Engineer: The target is a bacterial ferredoxin, with this sequence: MDNNNLKDLKNPSGPVSVRNLKVIVDRNLCIGAATCVAVAPNTFQLDGESKAVIMNTTEQDLDQTIIDAAKSCPVAAIIIEDDKGNRIFPK

The starting antibody Fv, numbered sequentially along each chain, is: VH: EVQLQQSGPELVKPGASVKISCKTSGYTYKNAMIYWVKQSLGKSLEWIGGNVPVVDYTTYKQFFKGKATLTVDKSSSTAYMELRSLTSEDSAVYYCARIDYFPDYYNYFWGQGTSVTVSS VL: DIVMTQSQKFMSTSVGDRVSVTCKSSQNVYKLLAWYQQKPGQSPKALIYSATNRASGVPDHFTGSGSGTDFTLTISNVQSADLAEYFCQQEFETPYTFGGGTKLEIK

Computed backbone of the complex, before any changes:
């Protein structure tokens, strides 16, 4: 995993802002299923611990695509909030 | 090598309960989902629900909430499905399946199936 | 729940032919789709995961293609051992629903 491709080097798994979304990966819940990578490959990749991290190319994925990536996670490890802090997913 | 061994066939009366086991042998990978599938004679496969043991996660198809209870005993690497209040519509072959989520690939394993026959 | 449709319930073919089994989802499942083979009297066996990736030990005459809502399992150079029923399954959103199956008969 190339750290130069991360959106935020201090918070690889978030919280990270993408437009009006806030994206957070709960690294304790993440099991490395890679479903989020398959859905939003410009936003998510797995690091060397098989945990999702947020890429600097995430603006290339639509808001709905990022939300769908969170929905695809079998344990709901990806949290999406709006810019007011309201939980979009998981509800 | 990972193998899923399910408990043997069940012939039961309506209203009874049955508990089917699904044991892995060889080794246990941590990042796995174990799920259960129903197949009535000559019909398609129906997903029942699953467990992710490493995070103690359990999920069910809505129809099977209240019918099925899915548990895992981590110490014995054995998953269980209990079916309660059995009717003739519960007669089927039930499979367990396991997906191991390795960083670069998935491994899928299936049990041999457990036949449940509900007869009056 | 996401509905998976395999419009062809039965297909008949000959050894050496190329056959395509199709699967359509009721909504976008991206590439999160698996294909299974079930031979008579046996449990299902995974052939393809993530739409295009062959599972371990699966012969290369099985290929998967598609994304979104339309998916195809292609069996090239069909062999007598390919007599089976084929199911798709979406792995995008629980419950992880299956298609109705396509039974392949070898003449």
């Amino acid at each position: 995993m190339d750290n130069n491709n991360l959106k935020d080097l201090k918070n690889p798994s978030g919280p990270v802002s993408v437009r009006n979304l806030k994206v957070i990966v709960d690294r304790n819940l993440c099991i490395g299923a890679a479903t989020c990578v398959a859905v939003a490959p410009n936003t998510f990749q797995l690091d060397g611990e098989s945990k999702a991290v947020i890429m600097n190319t995430t603006e290339q994925d639509l808001d709905q695509t990022i939300i769908d990536a969170a929905k695809s996670c079998p344990v709901a490890a990806i949290i999406i909030e709006d810019d007011k802090g309201n939980r979009i997913f998981p509800k | 090598e990972v193998q899923l061994q399910q408990s043997g066939p069940e012939l039961v009366k309506p209203g009874a309960s049955v508990k089917i086991s699904c044991k892995t042998s060889g080794y246990t990978y941590k990042n796995a989902m174990i799920y259960w599938v129903k197949q009535s004679l000559g019909k398609s496969l129906e997903w029942i629900g699953g467990n992710v043991p490493v995070v103690d996660y359990t999920t069910y198809k809505q129809f099977f909430k209240g019918k099925a209870t899915l548990t895992v005993d981590k110490s014995s690497s054995t998953a269980y499905m209990e079916l309660r209040s059995l009717t003739s519509e519960d007669s089927a072959v039930y499979y367990c399946a396991r997906i191991d989520y390795f960083p670069d690939y998935y491994n899928y394993f299936w049990g041999q199936g457990t036949s449940v026959t509900v007869s009056s | 729940d996401i509905v998976m449709t395999q419009s062809q319930k039965f297909m008949s073919t000959s050894v050496g032919d190329r056959v395509s089994v199709t699967c359509k989802s009721s909504q976008n499942v991206y590439k999160l789709l698996a294909w299974y083979q079930q031979k008579p009297g046996q449990s299902p066996k995974a052939l393809i995961y993530s739409a295009t990736n062959r599972a371990s030990g699966v012969p290369d005459h099985f290929t998967g293609s598609g994304s979104g809502t339309d998916f195809t399992l292609t069996i090239s150079n069909v062999q007598s051992a390919d007599l089976a029923e084929y199911f798709c399954q979406q792995e995008f959103e629980t419950p992880y629903t299956f298609g109705g199956g396509t039974k392949l008969e070898i003449k």

All structures and outcomes here are computed predictions, not assay measurements.

What happens with light-chain L32→E/Y96→N?

Analyst: L32 rests against target T35 and A38, while Y96 grazes target P74. The variant comes out far behind the starting parent sequence in the prediction, with no reliable binding pose. A charge may suit that largely nonpolar patch poorly, though either replacement could be responsible.

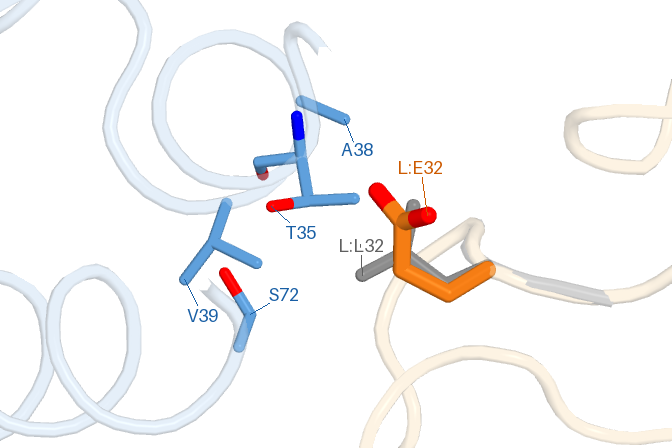
Light-chain L32→E overlaid on the parent pose near target T35, A38, V39 and S72, with the old side chain gray, the new one orange and target residues blue. In every panel, a dashed line is a polar contact in that particular model; the description keeps to bonds found in a majority of the models.

Engineer: What about heavy-chain Y106→I with light-chain Y30→I?

Analyst: Y106 touches target A33 and hydrogen-bonds to its backbone. Y30 lies against target V39 and D68, hydrogen-bonding to the latter. This pair falls far behind. The pose changes, putting I106 against target L62 and Q64, and I30 against target I88. Isoleucine's side chain cannot form either hydrogen bond, which may help explain the move.

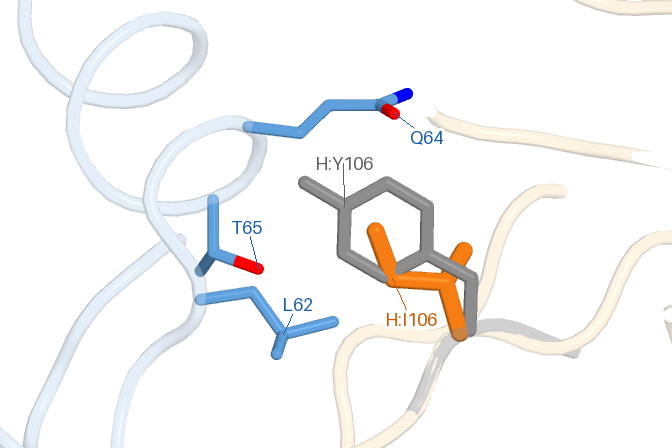
Heavy-chain Y106→I near target L62, Q64 and T65, with the parent overlaid on the variant's pose.

Engineer: And heavy-chain Y57→W alone?

Analyst: Y57 leans on target V75. The prediction puts the variant far behind the parent sequence and yields no dependable pose. Tryptophan's larger ring system may not fit there.

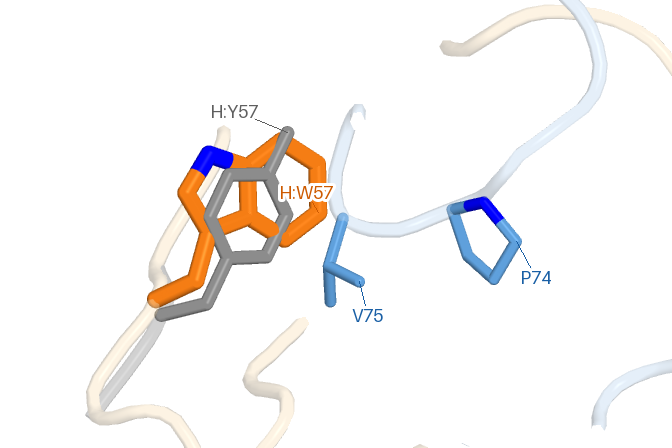
Heavy-chain Y57→W overlaid on the parent pose beside target P74 and V75.

Engineer: How does heavy-chain V52→L/Y101→Q fare?

Analyst: V52 contacts target I31 and V75, and Y101 contacts target I31 and A33. It comes out far behind, its placement uncertain. Extra bulk at 52 or a polar side chain replacing the ring at 101 could disturb this hydrophobic patch.

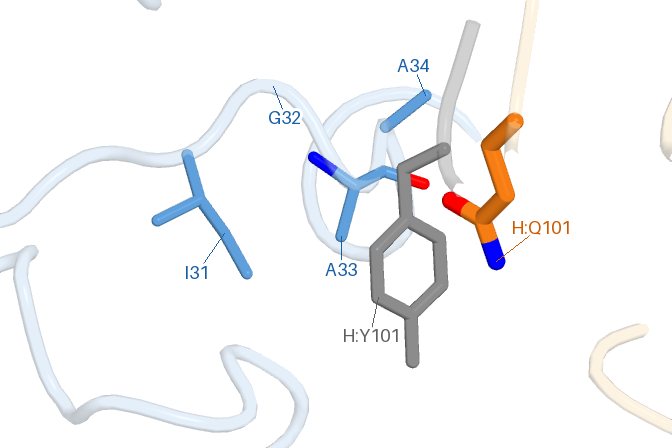
Heavy-chain Y101→Q overlaid on the parent pose near target I31, G32, A33 and A34.

Engineer: What of heavy-chain Y101→L with light-chain Y96→I?

Analyst: Y101 covers target I31 and A33, whereas Y96 only brushes target P74. This variant also lands far behind, without a trustworthy pose. Hydrophobicity alone seems insufficient at one or both positions.

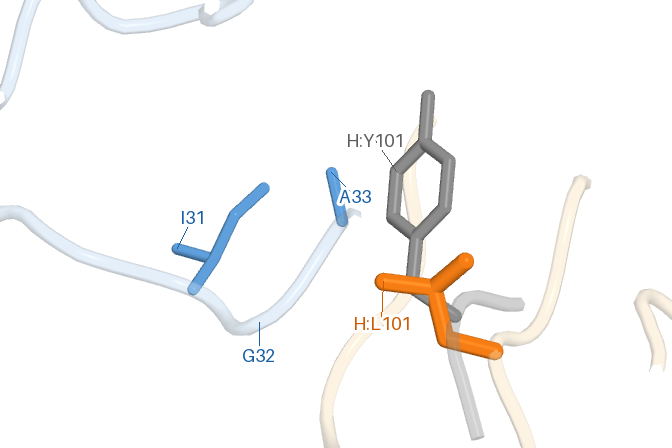
Heavy-chain Y101→L overlaid on the parent pose near target I31, G32 and A33.

Engineer: And light-chain Y30→N/Y96→D?

Analyst: Y30 meets target V39 and D68, and Y96 just reaches target P74. The pair is far behind in the prediction, and its contacts cannot be assigned. Asparagine may be too short to replace tyrosine, while aspartate may bring an unwelcome charge.

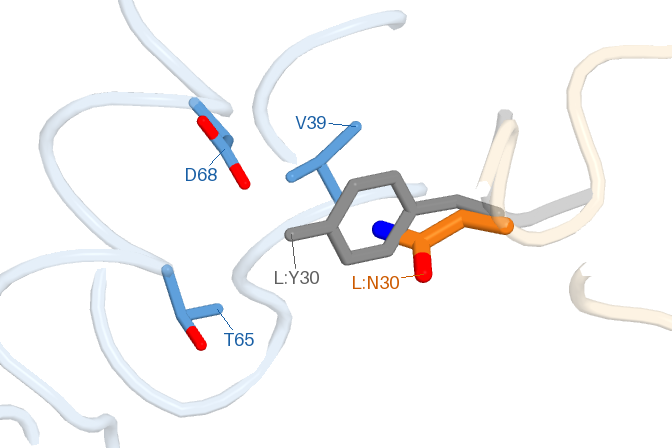
Light-chain Y30→N overlaid on the parent pose near target V39, T65 and D68.

Engineer: What does heavy-chain N31→I/Y101→F/Y106→I/N107→M do?

Analyst: N31 and Y106 touch target I31 and A33 respectively, each hydrogen-bonding to the backbone. Y101 touches both, and N107 has no stable contact. The variant comes out about level, so the parent sequence stays. The isoleucine at 31 still meets target I31, F101 keeps both contacts, and heavy-chain V55 gains target I31. Neither I106 nor M107 engages steadily. Both hydrogen bonds appear dispensable here, unless other changes offset their loss.

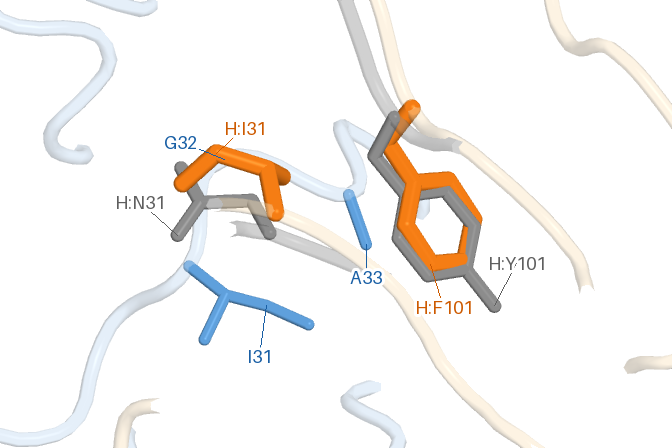
Heavy-chain N31→I/Y101→F beside target I31, G32 and A33.

Engineer: What about light-chain Y30→M alone?

Analyst: Y30 contacts target V39 and hydrogen-bonds to target D68. The replacement drops far behind, with no credible pose. Methionine has neither ring nor hydroxyl, suggesting that at least one of them matters here.

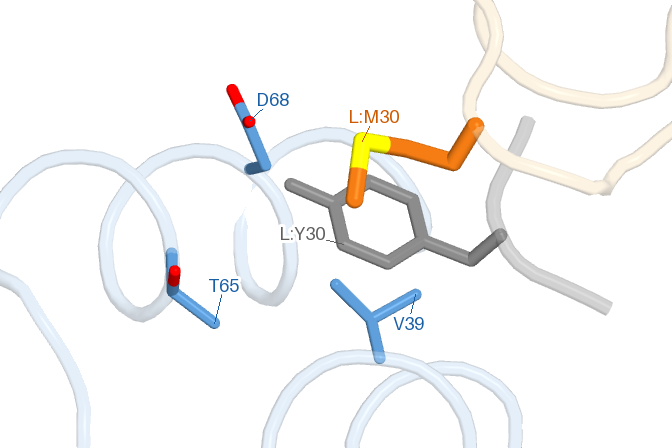
Light-chain Y30→M near target V39, T65 and D68.

Engineer: And heavy-chain Y57→I with light-chain L32→H?

Analyst: Y57 sits against target V75, and L32 against target T35 and A38. The prediction leaves this variant far behind and its pose unresolved. Losing the ring at 57 or adding polarity at 32 might spoil the fit.

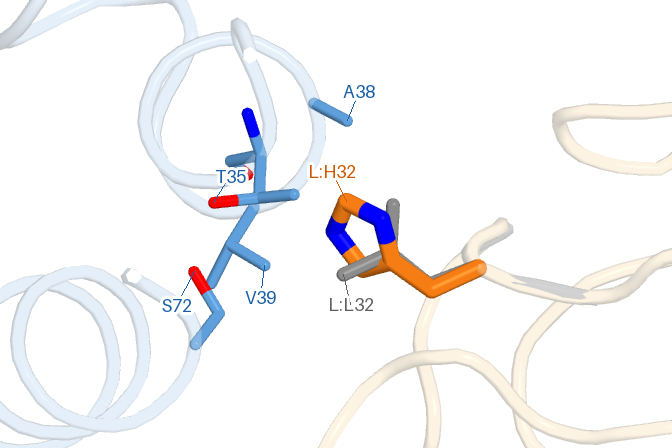
Light-chain L32→H overlaid on the parent pose near target T35, A38, V39 and S72.

Engineer: How about heavy-chain V52→F/Y101→F/Y106→S with light-chain Y30→W?

Analyst: The heavy-chain trio covers target I31, A33 and V75, while Y30 meets target V39 and D68. The combination comes out far behind and cannot be placed reliably. Since F101 also appears in the level variant, crowding by F52 or W30 is a likelier cause, though nothing isolates it.

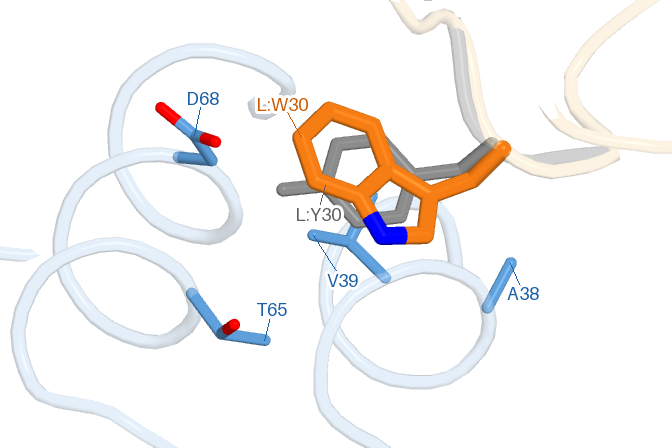
Light-chain Y30→W overlaid on the parent pose near target A38, V39, T65 and D68.

Engineer: What follows from heavy-chain N31→M/Y57→L/Y106→W with light-chain L32→M?

Analyst: N31, Y57 and Y106 touch target I31, V75 and A33 respectively, and L32 touches target T35 and A38. This one comes out behind. M31 reaches target L29, I31 and V75, but L57 disengages, W106 and M32 meet only target T35, and light-chain F92 loses target V39. The broader contact at 31 apparently cannot cover the losses.

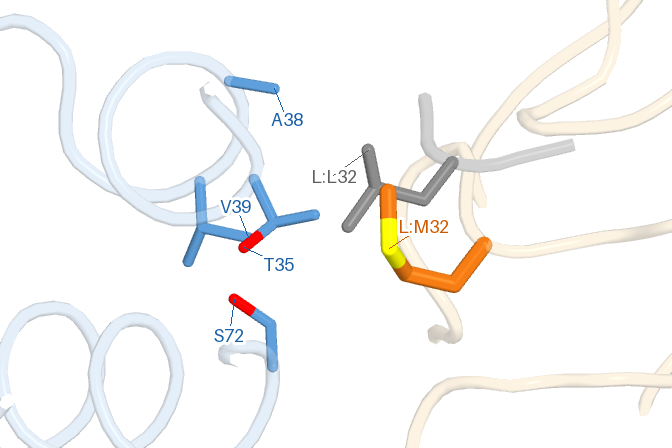
Light-chain L32→M near target T35, A38, V39 and S72.

Engineer: And heavy-chain Y101→L/Y106→D with light-chain Y30→F/F92→I?

Analyst: The heavy-chain tyrosines share target A33, with Y101 also on target I31. Y30 and F92 share target V39 and D68, with F92 also on target S72. The variant falls far behind, lacking a convincing pose. Removing three rings and Y30's hydroxyl probably strips away too much.

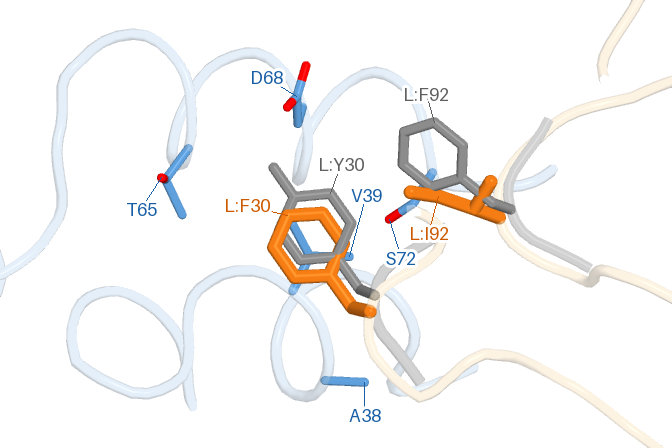
Light-chain Y30→F/F92→I overlaid on the parent pose near target V39, D68 and S72.

Engineer: What about heavy-chain N31→I/V55→Y?

Analyst: N31 hydrogen-bonds to the backbone of target I31, and V55 nestles against target L29 and V75. The pair is far behind in the prediction, with no settled pose. The level variant also carries N31→I, so suspicion falls on the bulky tyrosine.

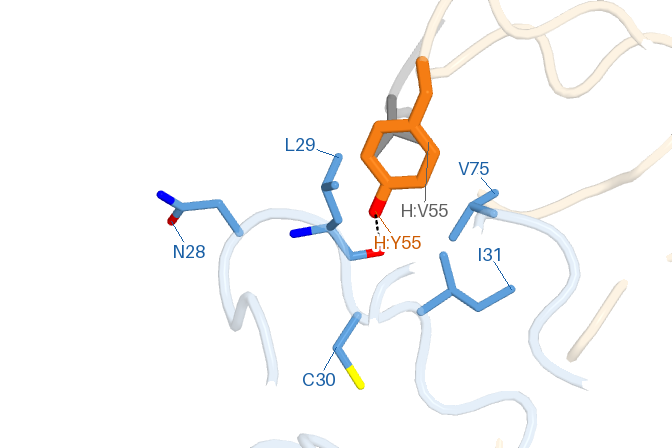
Heavy-chain V55→Y near target N28, L29, C30, I31 and V75.

Engineer: How does light-chain Y30→N/L32→T do?

Analyst: Y30 touches target V39 and D68, and L32 touches target T35 and A38. It ends up far behind, and its contacts are uncertain. Smaller polar side chains probably cover these helical residues poorly.

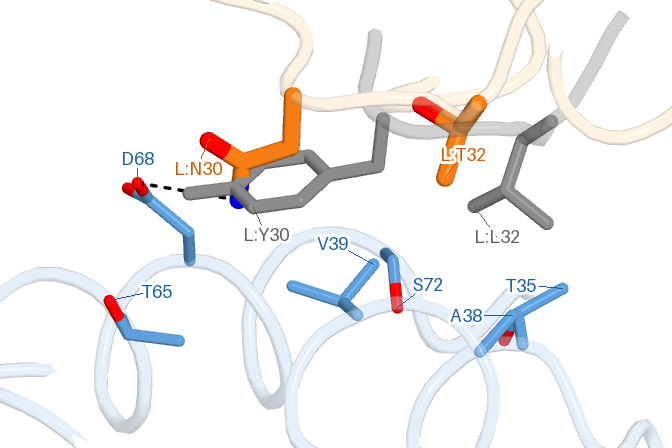
Light-chain Y30→N/L32→T near target T35, A38, V39 and D68.

Engineer: And heavy-chain F102→L alone?

Analyst: F102, in CDR-H3, has no stable target contact. The variant comes out ahead and becomes the parent sequence. L102 has no stable contact either, although heavy-chain V55 gains target I31. The loop may settle differently, but the contacts offer no direct explanation.

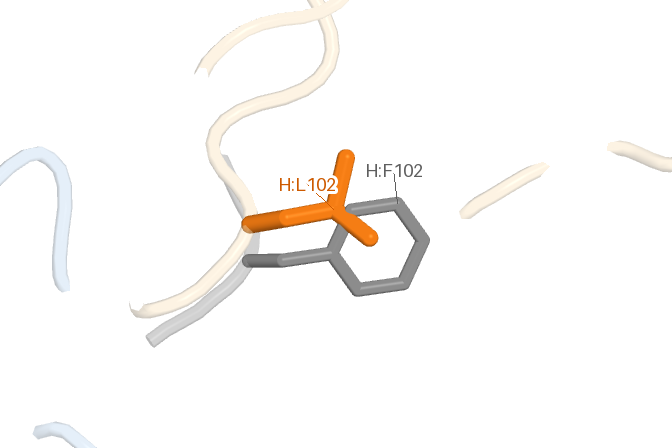
Heavy-chain F102→L, with no target residue close enough to draw.

Engineer: What about heavy-chain V54→I/Y106→L/N107→F with light-chain E91→I?

Analyst: V54 grazes target I31, Y106 touches and hydrogen-bonds to target A33, and neither N107 nor E91 engages steadily. The prediction puts this variant ahead, so all four replacements join L102 in the parent sequence. I54 still only grazes target I31, and the other three make no lasting contact. The contacts do not explain the gain, and no single replacement can take credit.

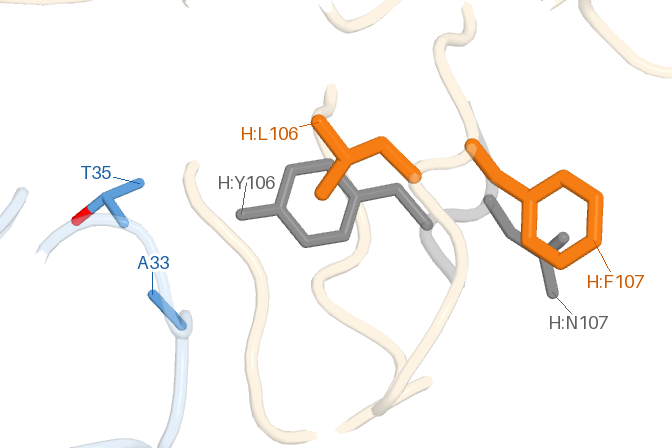
Heavy-chain Y106→L/N107→F near target A33 and T35.

Engineer: What of heavy-chain Y105→R with light-chain L32→F?

Analyst: Y105 has no stable contact, and L32 now touches only target T35. The pair comes out ahead, and both are carried forward. F32 spans target T35, V39 and S72, while R105 makes no lasting contact. Heavy-chain M33 gains target P74, light-chain F92 gains target K71, and heavy-chain Y101 loses target I31. The ring plausibly fills the space against the helices better, though arginine may contribute.

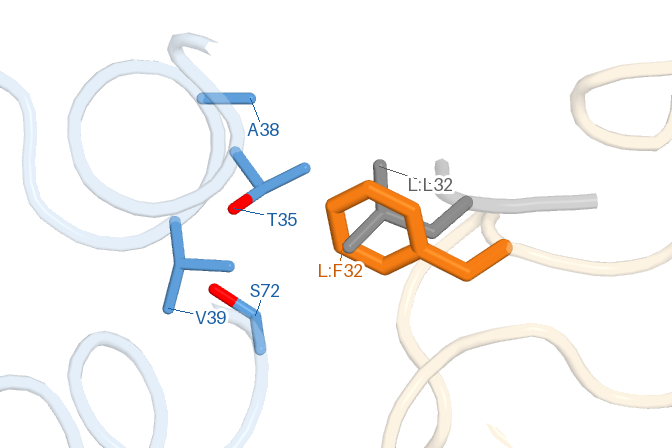
Light-chain L32→F near target T35, A38, V39 and S72.

Engineer: And heavy-chain N31→F/V55→Y/Y101→W with light-chain Y30→F?

Analyst: In this parent sequence, N31 meets target I31, V55 target L29 and I31, Y101 target A33 and P74, and Y30 target V39 and D68. The variant comes out far behind. Those contacts persist, and Y55 adds target N28 and a hydrogen bond to the backbone of target C30. However, the hydrogen bonds to target I31 and D68 vanish, heavy-chain M33 loses target P74, and heavy-chain V52 loses target I31. Larger rings may displace their neighbors, compounding the loss of Y30's hydroxyl.

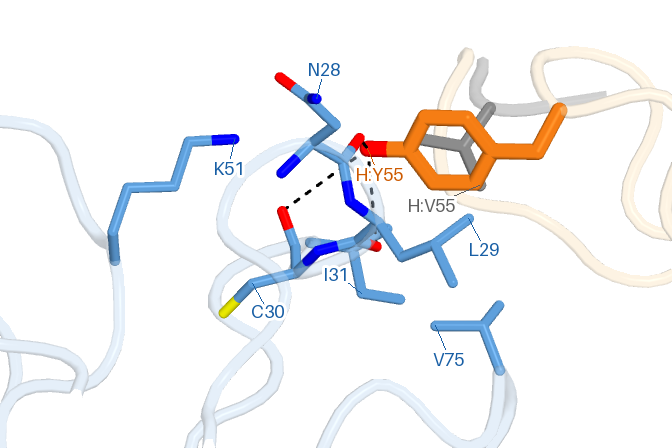
Heavy-chain V55→Y near target N28, L29, C30, I31, K51 and V75.

Engineer: Which design is best overall?

Analyst: It carries heavy-chain V54→I/F102→L/Y105→R/Y106→L/N107→F and light-chain L32→F/E91→I. It comes out far ahead of the start in the prediction, with a confidently modelled interface.

Its sequence is: VH: EVQLQQSGPELVKPGASVKISCKTSGYTYKNAMIYWVKQSLGKSLEWIGGNVPIVDYTTYKQFFKGKATLTVDKSSSTAYMELRSLTSEDSAVYYCARIDYLPDRLFYFWGQGTSVTVSS VL: DIVMTQSQKFMSTSVGDRVSVTCKSSQNVYKFLAWYQQKPGQSPKALIYSATNRASGVPDHFTGSGSGTDFTLTISNVQSADLAEYFCQQIFETPYTFGGGTKLEIK

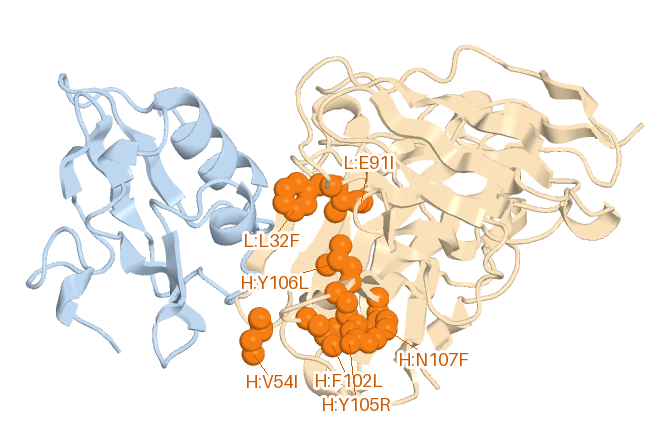
The whole final complex, with the target pale blue, the binder pale orange and side chains that differ from the start as orange spheres.

Engineer: What does this target want from a binder?

Analyst: Against the target's helices, the predictions favor light-chain aromatics: Y30 on V39 and hydrogen-bonded to D68, F32 across T35, V39 and S72, and F92 on D68, K71 and S72. Light-chain E93 also touches target K71.

Against the target's loops, they favor compact heavy-chain valines at 52 and 55 around L29, I31 and V75. Heavy-chain Y57 covers target V75, M33 meets target P74, and Y101 lies on target A33 and P74, with phenylalanine apparently tolerated at 101. Heavy-chain N31 hydrogen-bonds to the target backbone but seems replaceable in some combinations, as does the original Y106. Positions without direct contact also deserve attention, as heavy-chain L102 shows.

The predictions disfavor methionine at light-chain 30 and tryptophan at heavy-chain 57. With less certainty, because the replacements come in groups, they also argue against other departures from light-chain Y30, changes to light-chain Y96, polar residues at light-chain 32, extra bulk at heavy-chain 52 or 55, and losing the ring at heavy-chain 101.